Interviewer: The target is dTTP/UTP pyrophosphatase from Chrysiogenaceae.

Target sequence: MSLVLASASPRRSELLRTFGIPFVIRPPHVDECLDESDPMQLVTRLGEMKARAVVLPADQWIIAADTIVTIDDIILGKPRDREENRQMLQMLSGRAHRVYGGIALLNAPLNQIFLHAVCTSVRFRKLTTAMVDNYVASADGLDKAGGYGIQGSGAVLVESIDGCYDNVVGLSRSHLYQMMAAQGFFEGKAEA

Starting binder: KIIYFSFGDDSYAEYDEELDEYRLKVRKYNGGNPDVITVITTDKEEFLQYLKKFLEEFEEEEEE

This is the structural model for those sequences.
């Protein structure tokens, strides 16, 4: 059984590696501009697009994912620079926001795809000026939707979550495991 | 031409004749947060198996 991860995210590859199934990484090349206002539907469509954009001669299964951060019905992408990162953190400070994760599992030979959209609520602490300045200076959030990551130095920004932690990181292992188990991926696997 | 059937709550089954493509979308709730599961296939028999499984789960929930 051949497995491909259609993502350049090191966080997603590290999460997937914990399943103990060999895979190769093939980042997709897609235009992520879609006319879609519903975050659940948007992450679903983006996940599907990324999975279908990967072409390999021997591929059997392709996993793709997408992550969207929203607050007040506004999508927060990756900040363009540190000043936009600061503005995003100030917008999130002391409030709850939503993280949507789309997961795609494509059986390419059968042209059969399974899609799961997952919503997690995240509450930020009220951020002091020092907290914002220190995090922005680290540049940790510049390559992340919403301008922050919950792992590492960004952990101090988050007061609580309701839902899946891995979804906030970038790929819900709980949901992906169930999707893959339904396709027989873990049958006969020795216990670790 | 699209053949469409709604089960309510943003759940539906669909067949697109132009693409010869079947879609089943199911909205569920886990602890108050919505989950959306979608299956897309060109194989009618595989689609009917997933649809049957969904309908069995739907009936079980109503009996409680």
């Amino acid at each position: 059984m051949s497995l491909v991860l259609a993502s350049a995210s090191p966080r997603r590859s590290e999460l997937l590696r914990t399943f103990g199934i060999p895979f190769v990484i093939r980042p997709p090349h897609v235009d992520e501009c879609l006319d879609e206002s519903d975050p659940m539907q948007l992450v679903t469509r983006l996940g599907e697009m990324k999975a279908r954009a990967v072409v390999l001669p021997a591929d059997q299964w392709i996993i793709a994912a997408d992550t969207i951060v929203t607050i007040d019905d506004i999508i927060l992408g990756k900040p363009r620079d540190r000043e936009e990162n600061r503005q995003m953190l100030q917008m999130l400070s002391g409030r709850a926001h939503r993280v949507y994760g789309g997961i795609a599992l494509l059986n390419a030979p059968l042209n059969q795809i399974f899609l799961h959209a997952v919503c997690t609520s995240v509450r930020f602490r009220k951020l002091t000026t020092a907290m914002v300045d220190n995090y922005v200076a680290s540049a940790d959030g510049l390559d992340k939707a919403g301008g922050y990551g919950i792992q590492g130095s960004g952990a101090v920004l988050v007061e609580s979550i309701d839902g899946c932690y891995d979804n906030v990181v970038g790929l819900s292992r709980s949901h992906l495991y169930q999707m893959m188990a339904a396709q027989g991926f873990f049958e006969g696997k020795a216990e670790a | 031409k699209i053949i469409y059937f709604s089960f309510g709550d943003d759940s539906y089954a669909e067949y697109d004749e132009e693409l010869d493509e079947y879609r089943l979308k199911v909205r569920k709730y886990n602890g108050g947060n919505p989950d959306v599961i979608t299956v897309i296939t060109t194989d009618k028999e595989e689609f009917l198996q997933y649809l049957k499984k969904f309908l069995e789960e739907f009936e079980e929930e109503e009996e409680e």

However plausible, the structures and binding effects discussed here are computed, not measured.

Is the binder edit I40L harmful or helpful to the complex?

Designer: Harmful, by prediction, so the starting design remains the baseline. Ile40, on the binder's fourth strand, makes a backbone hydrogen bond with the target's Ile113 and packs against it. Leucine yields no reliable complex to inspect. It may suit this strand less because it lacks isoleucine's beta branch, a fork right beside the backbone.

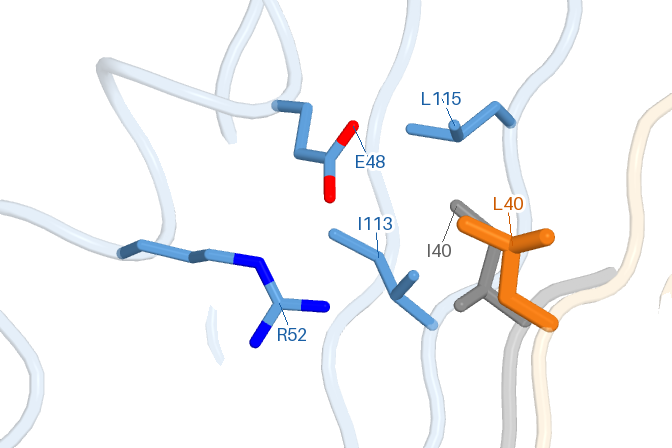
I40L near target Glu48, Ile113 and Leu115, with the old side chain gray, the new one orange and target residues blue. In every panel, a dashed line is a polar contact in that particular model; the discussion ignores those that don't recur across predictions.

Interviewer: True or false: D35S with E46V would boost affinity.

Designer: True, predicted affinity rises sharply, and this candidate becomes the baseline. On the binder's first helix, Val46 rests against target Gln112, which glutamate only grazed. On the fourth strand, Ser35 gives up most of aspartate's contact with target His116. In the binder's loop, Asn33 gains a hydrogen bond to target Asp162, and Pro34 stops packing against target Met40 while gaining a backbone bond with Cys119. Neither edit can take sole credit.

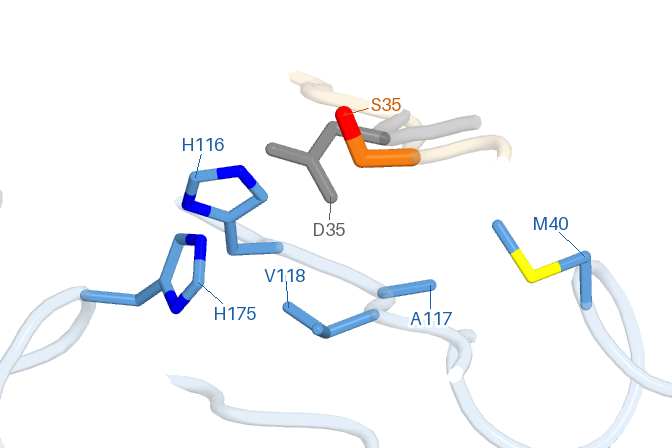
D35S near target Met40, His116 and Ala117.

Interviewer: True or false: the Y50R candidate binds less tightly than the baseline.

Designer: True, far less tightly in the model. Tyr50, on the binder's helix, lies against target Phe114 and hydrogen-bonds to Gln183. Arginine loses that bond and most of the packing, which probably outweighs a new hydrogen bond from binder Asn33 to target Ser121.

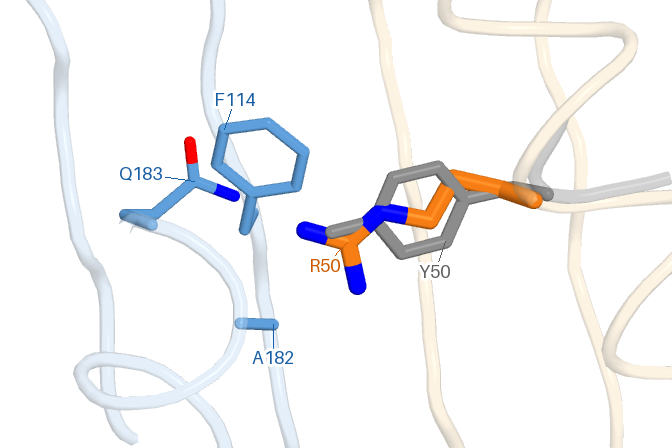
Y50R near target Phe114, Ala182 and Gln183.

Interviewer: Does I37M with T38Y compromise binding?

Designer: Yes, predicted binding suffers badly. Both sit on the fourth strand. Met37 only brushes target His116, where isoleucine packed. Tyr38 keeps threonine's backbone bond and packing with target Leu115 and reaches Thr44 and Gln41, but binder Lys25 loses its own hydrogen bond to that glutamine. New contacts need not mean a better design.

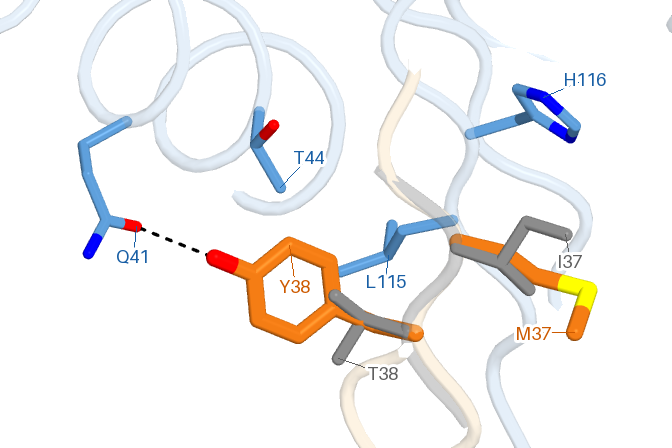
T38Y and I37M near target Gln41, Thr44, Leu115 and His116.

Interviewer: Is R27P with I40L harmful or helpful?

Designer: Very harmful, the prediction says. Binder Arg27, on the third strand, only skims target Asp38 and Met40 in the baseline, and the candidate cannot be placed with confidence. I40L is already unfavorable alone, and proline, lacking a backbone hydrogen-bond donor, may also disturb the sheet.

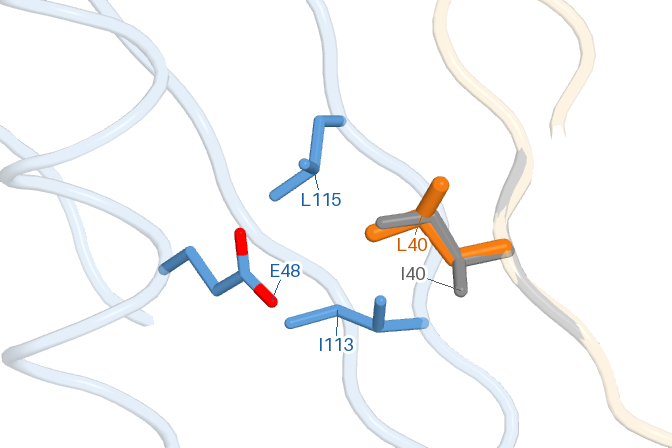
I40L near target Glu48, Ile113 and Leu115.

Interviewer: True or false: V36M would raise affinity.

Designer: True, computed affinity goes up, and the edit joins the baseline. Valine on the fourth strand packed against target Met40 and paired backbones with Ala117. Methionine keeps both contacts and extends to Gln41 and Thr44 on the target's helix. Its long, flexible side chain seems to cover surface that valine cannot reach.

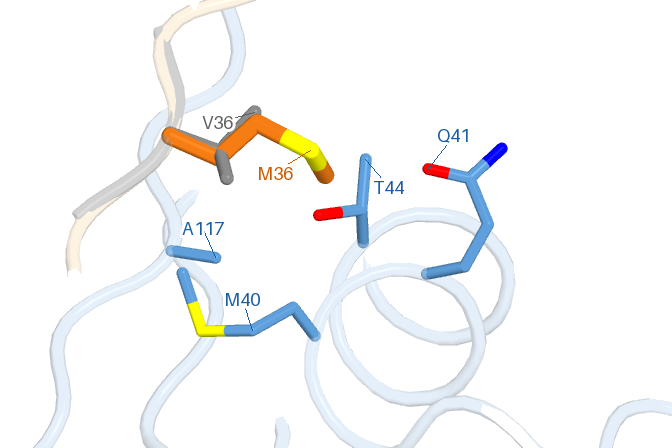
V36M near target Met40, Gln41, Thr44 and Ala117.

Interviewer: True or false: the I40A candidate binds less tightly than this baseline.

Designer: True, it is predicted to bind less tightly. Alanine keeps the backbone bond with target Ile113 but loses the packing, and binder Val46 loses a contact with target Phe114. A new salt bridge between binder Arg23 and target Glu48 apparently cannot compensate.

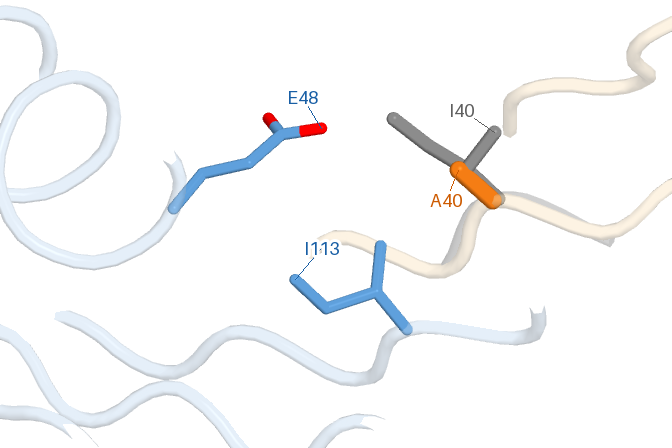
I40A near target Glu48 and Ile113.

Interviewer: Does P34S compromise binding?

Designer: Yes, severely in the model. Serine preserves the binder loop's backbone bond with target Cys119 but not proline's packing there, while binder Asp10 gains a hydrogen bond to target Gln41. Proline's ring probably supplies both a nonpolar surface and loop stiffness.

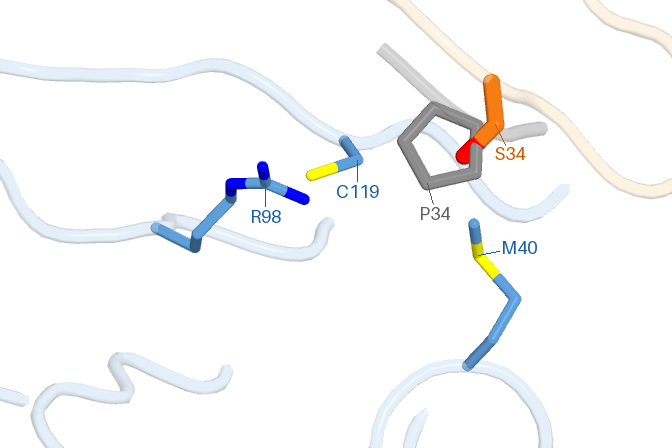
P34S near target Met40, Arg98 and Cys119.

Interviewer: Does E21D with I40R help or harm the complex?

Designer: It is predicted to harm it. On the third strand, Asp21 loses glutamate's faint touch on target Asn111. Arg40 retains both the backbone bond and the packing with target Ile113, so the contacts do not readily explain the decline.

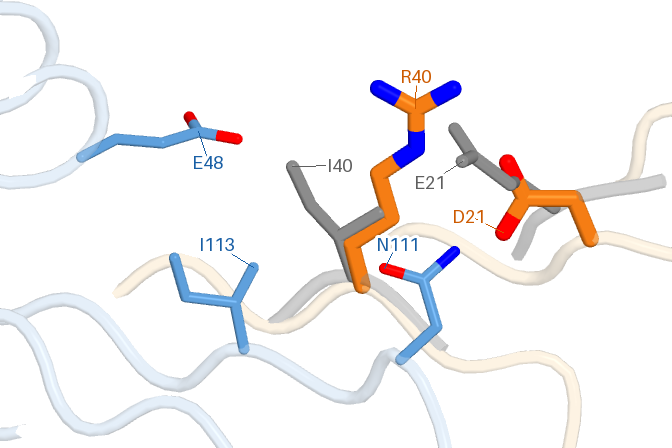
I40R and E21D near target Glu48, Asn111 and Ile113.

Interviewer: True or false: E21D, R27Q and I37T together would boost affinity.

Designer: False; expected affinity goes down. Binder Arg27 forms a salt bridge with target Asp38 in the current baseline, and neutral glutamine loses it. Asp21 again leaves target Asn111, while Thr37 trades packing against target His116 for a hydrogen bond. The backbone of binder Met36 also bonds to that histidine, and binder Val46 slips off target Gln112. The lost charge pair is one plausible cause.

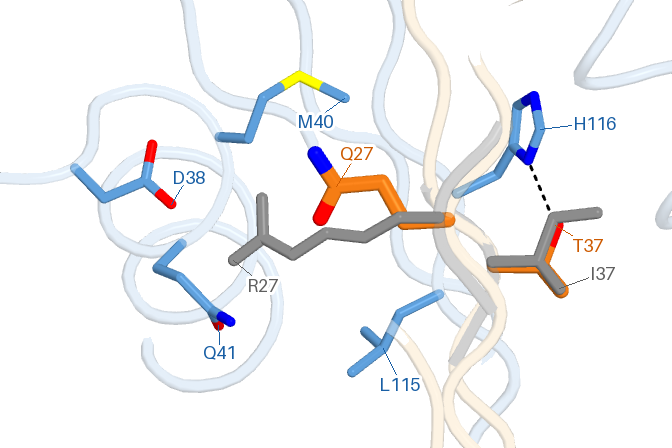
I37T and R27Q near target Asp38, Met40 and His116.

Interviewer: True or false: a candidate with I40F and V46R binds less tightly than the baseline.

Designer: True, modelled binding is much weaker. The edits replace binder Ile40, which sits against target Ile113, and binder Val46, which contacts target Gln112 and Phe114. No dependable arrangement emerges, so the new contacts are unknown. A rigid ring and a long, charged side chain may fit poorly where compact, branched ones sat.

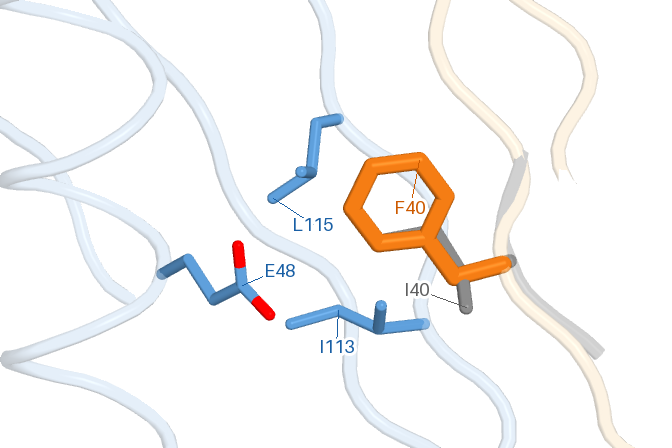
I40F near target Glu48, Ile113 and Leu115.

Interviewer: Do N33H, I37F and Y50L together compromise binding?

Designer: Yes, they weaken it in the prediction. Binder His33 still hydrogen-bonds to target Asp162 and now packs against it, but loses asparagine's bond to its backbone. Phe37 contacts target Phe114 as well as His116. Meanwhile the binder's helix loses contact, which may outweigh those gains: Leu50 hardly reaches target Phe114 and drops the Gln183 bond, and Val46 no longer packs against target Gln112 or Phe114.

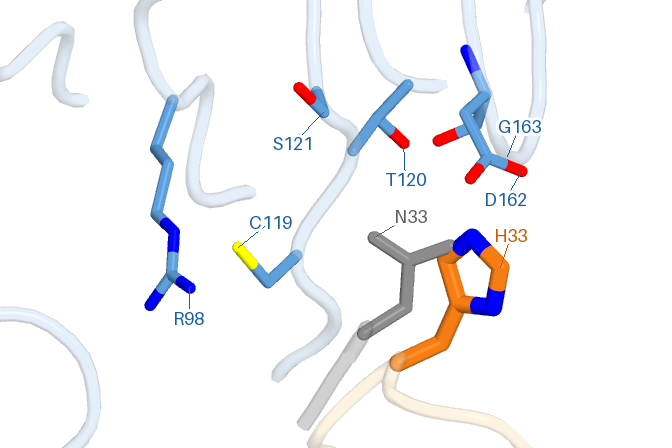
N33H near target Cys119, Ser121 and Asp162.

Interviewer: Is T38F harmful or helpful to the complex?

Designer: It is predicted to be very harmful. Phenylalanine retains threonine's backbone bond and packing with target Leu115, while binder Val46 loses its contact with target Gln112. That small change hardly explains so large a drop. Tyrosine here also appeared in a much poorer candidate, so aromatic rings may be too bulky for the position.

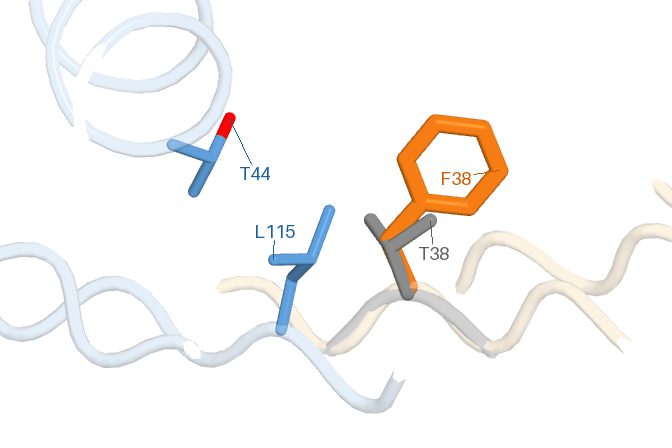
T38F near target Thr44 and Leu115.

Interviewer: True or false: M36K, T38N and T41S together would increase affinity.

Designer: False; computed affinity falls steeply, and the binder's placement becomes uncertain. All three edits are on its fourth strand. In the baseline, Met36 lies against the target's helix, Thr38 meets target Leu115, and Thr41 both packs against and hydrogen-bonds to target Gln112. Adding a charge and removing two beta-branched residues could undermine the strand's fit.

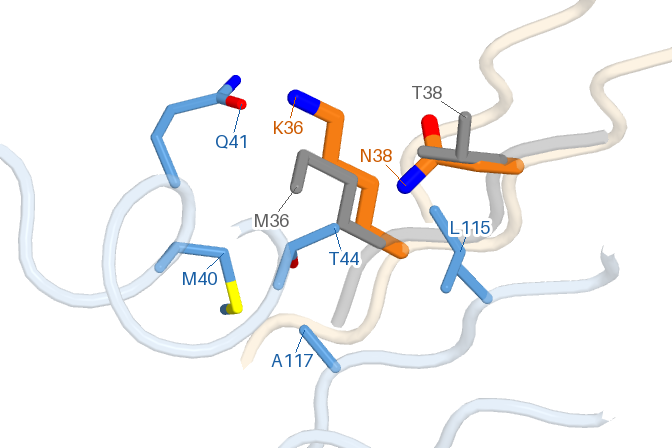
M36K and T38N near target Met40, Thr44, Leu115 and Ala117.

Interviewer: True or false: the candidate with R27S, T41V and Y50I binds less tightly than the baseline.

Designer: True, by a wide predicted margin. There is no trustworthy complex to examine, but each edit removes a polar group the baseline uses: binder Arg27 pairs with target Asp38, and the hydroxyls of binder Thr41 and Tyr50 likely supply the bonds to target Gln112 and Gln183. Their separate costs cannot be told apart.

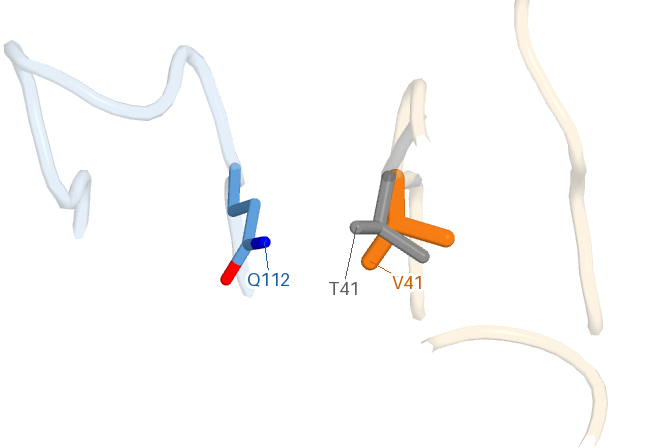
T41V near target Gln112.

Interviewer: Does I37L with Y50F compromise binding?

Designer: Yes, greatly in the model, conservative though both edits look. Binder Leu37 only grazes target Leu115 and His116, giving up isoleucine's packing against the histidine. Binder Phe50 stays against target Phe114 but lacks the hydroxyl to bond with Gln183. Either loss, or both, could be responsible.

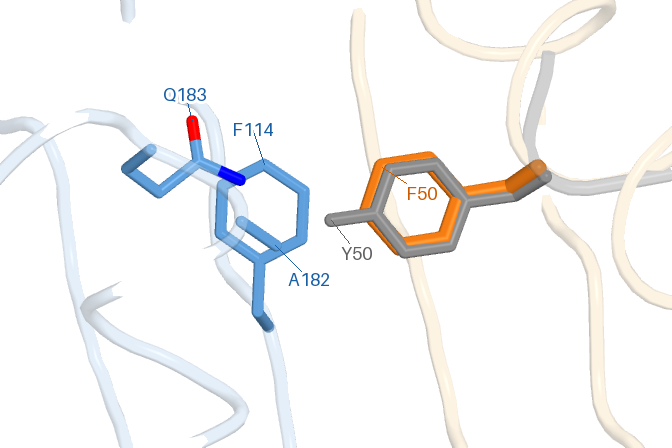
Y50F near target Phe114, Ala182 and Gln183.

Interviewer: Is V46A with Y50Q harmful or helpful?

Designer: Strongly harmful, by prediction. On the binder's helix, Ala46 loses valine's contact with target Phe114 and scarcely reaches Gln112. Gln50 still lies against target Phe114, but the bond to Gln183 is gone. The helix seems to need enough bulk and reach to meet this patch.

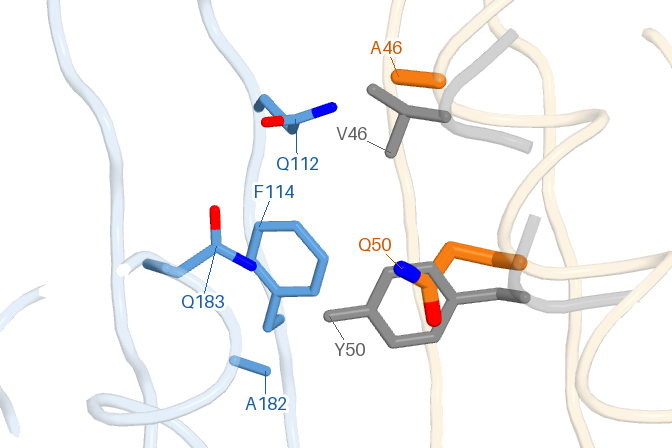
Y50Q and V46A near target Gln112, Phe114 and Gln183.

Interviewer: True or false: A13G, I37D and T38I together would boost affinity.

Designer: True, predicted affinity rises, and all three edits enter the baseline. Binder Asp37 exchanges packing against target His116 for a hydrogen bond, and the backbone of binder Met36 bonds to that histidine too, although Met36 stops packing against target Gln41. Binder Ile38 keeps the backbone bond and packing with target Leu115, which its beta-branched, wholly nonpolar side chain may suit better than threonine's. Position 13, on the binder's second strand, has no lasting target contact before or after. Thr37 made a hydrogen bond to the same histidine in a weaker candidate, so neither that bond nor any one edit can be given the credit.

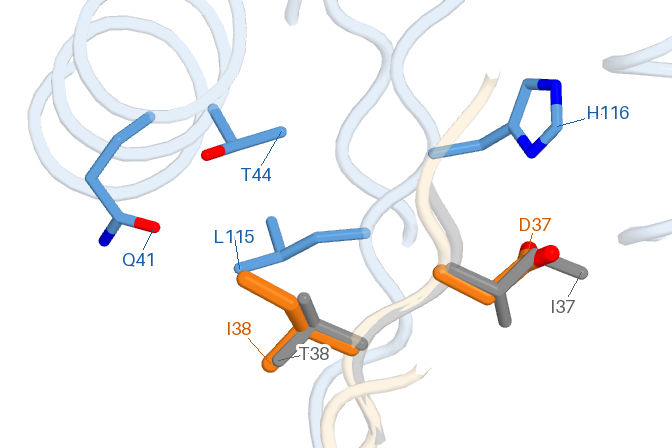
T38I and I37D near target Gln41, Thr44, Leu115 and His116.

Interviewer: Which design is best overall?

Designer: That last candidate, which carries A13G, D35S, V36M, I37D, T38I and E46V. It is predicted to bind far better than the starting design, and its interface is modelled with confidence.

Final binder: KIIYFSFGDDSYGEYDEELDEYRLKVRKYNGGNPSMDIVITTDKEVFLQYLKKFLEEFEEEEEE

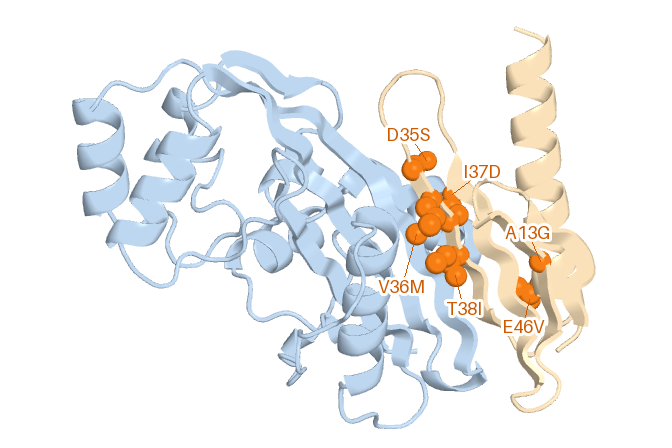
The whole final complex, with the target pale blue, the binder pale orange and the side chains that differ from the start as orange spheres.

Interviewer: What does this target want from a binder?

Designer: The predictions favor a strand, with its adjoining loop, that pairs with the target's own strand: binder positions 34, 36, 38 and 40 make backbone bonds with target Cys119, Ala117, Leu115 and Ile113. Along that stretch they favor proline at 34, a methionine at 36 that reaches the target's helix, a beta-branched residue at 38 and isoleucine at 40. Binder position 37 should stay engaged with target His116, as aspartate does in the best combination.

Around this core, the favored design sets binder Val39, Val46 and Tyr50 against target Phe114, with Tyr50 also bonding to target Gln183. Polar contacts complete the interface, from binder Lys25, Arg27, Asn33 and Thr41 to target Gln41, Asp38, Asp162 and Gln112, respectively.

Judging by single edits, the predictions disfavor serine at 34, phenylalanine at 38, leucine or alanine at 40, and arginine at 50. With less certainty, since those edits came in groups, they also argue against giving up the Arg27 salt bridge, replacing Val46 with alanine or arginine, or removing the hydroxyl of Tyr50.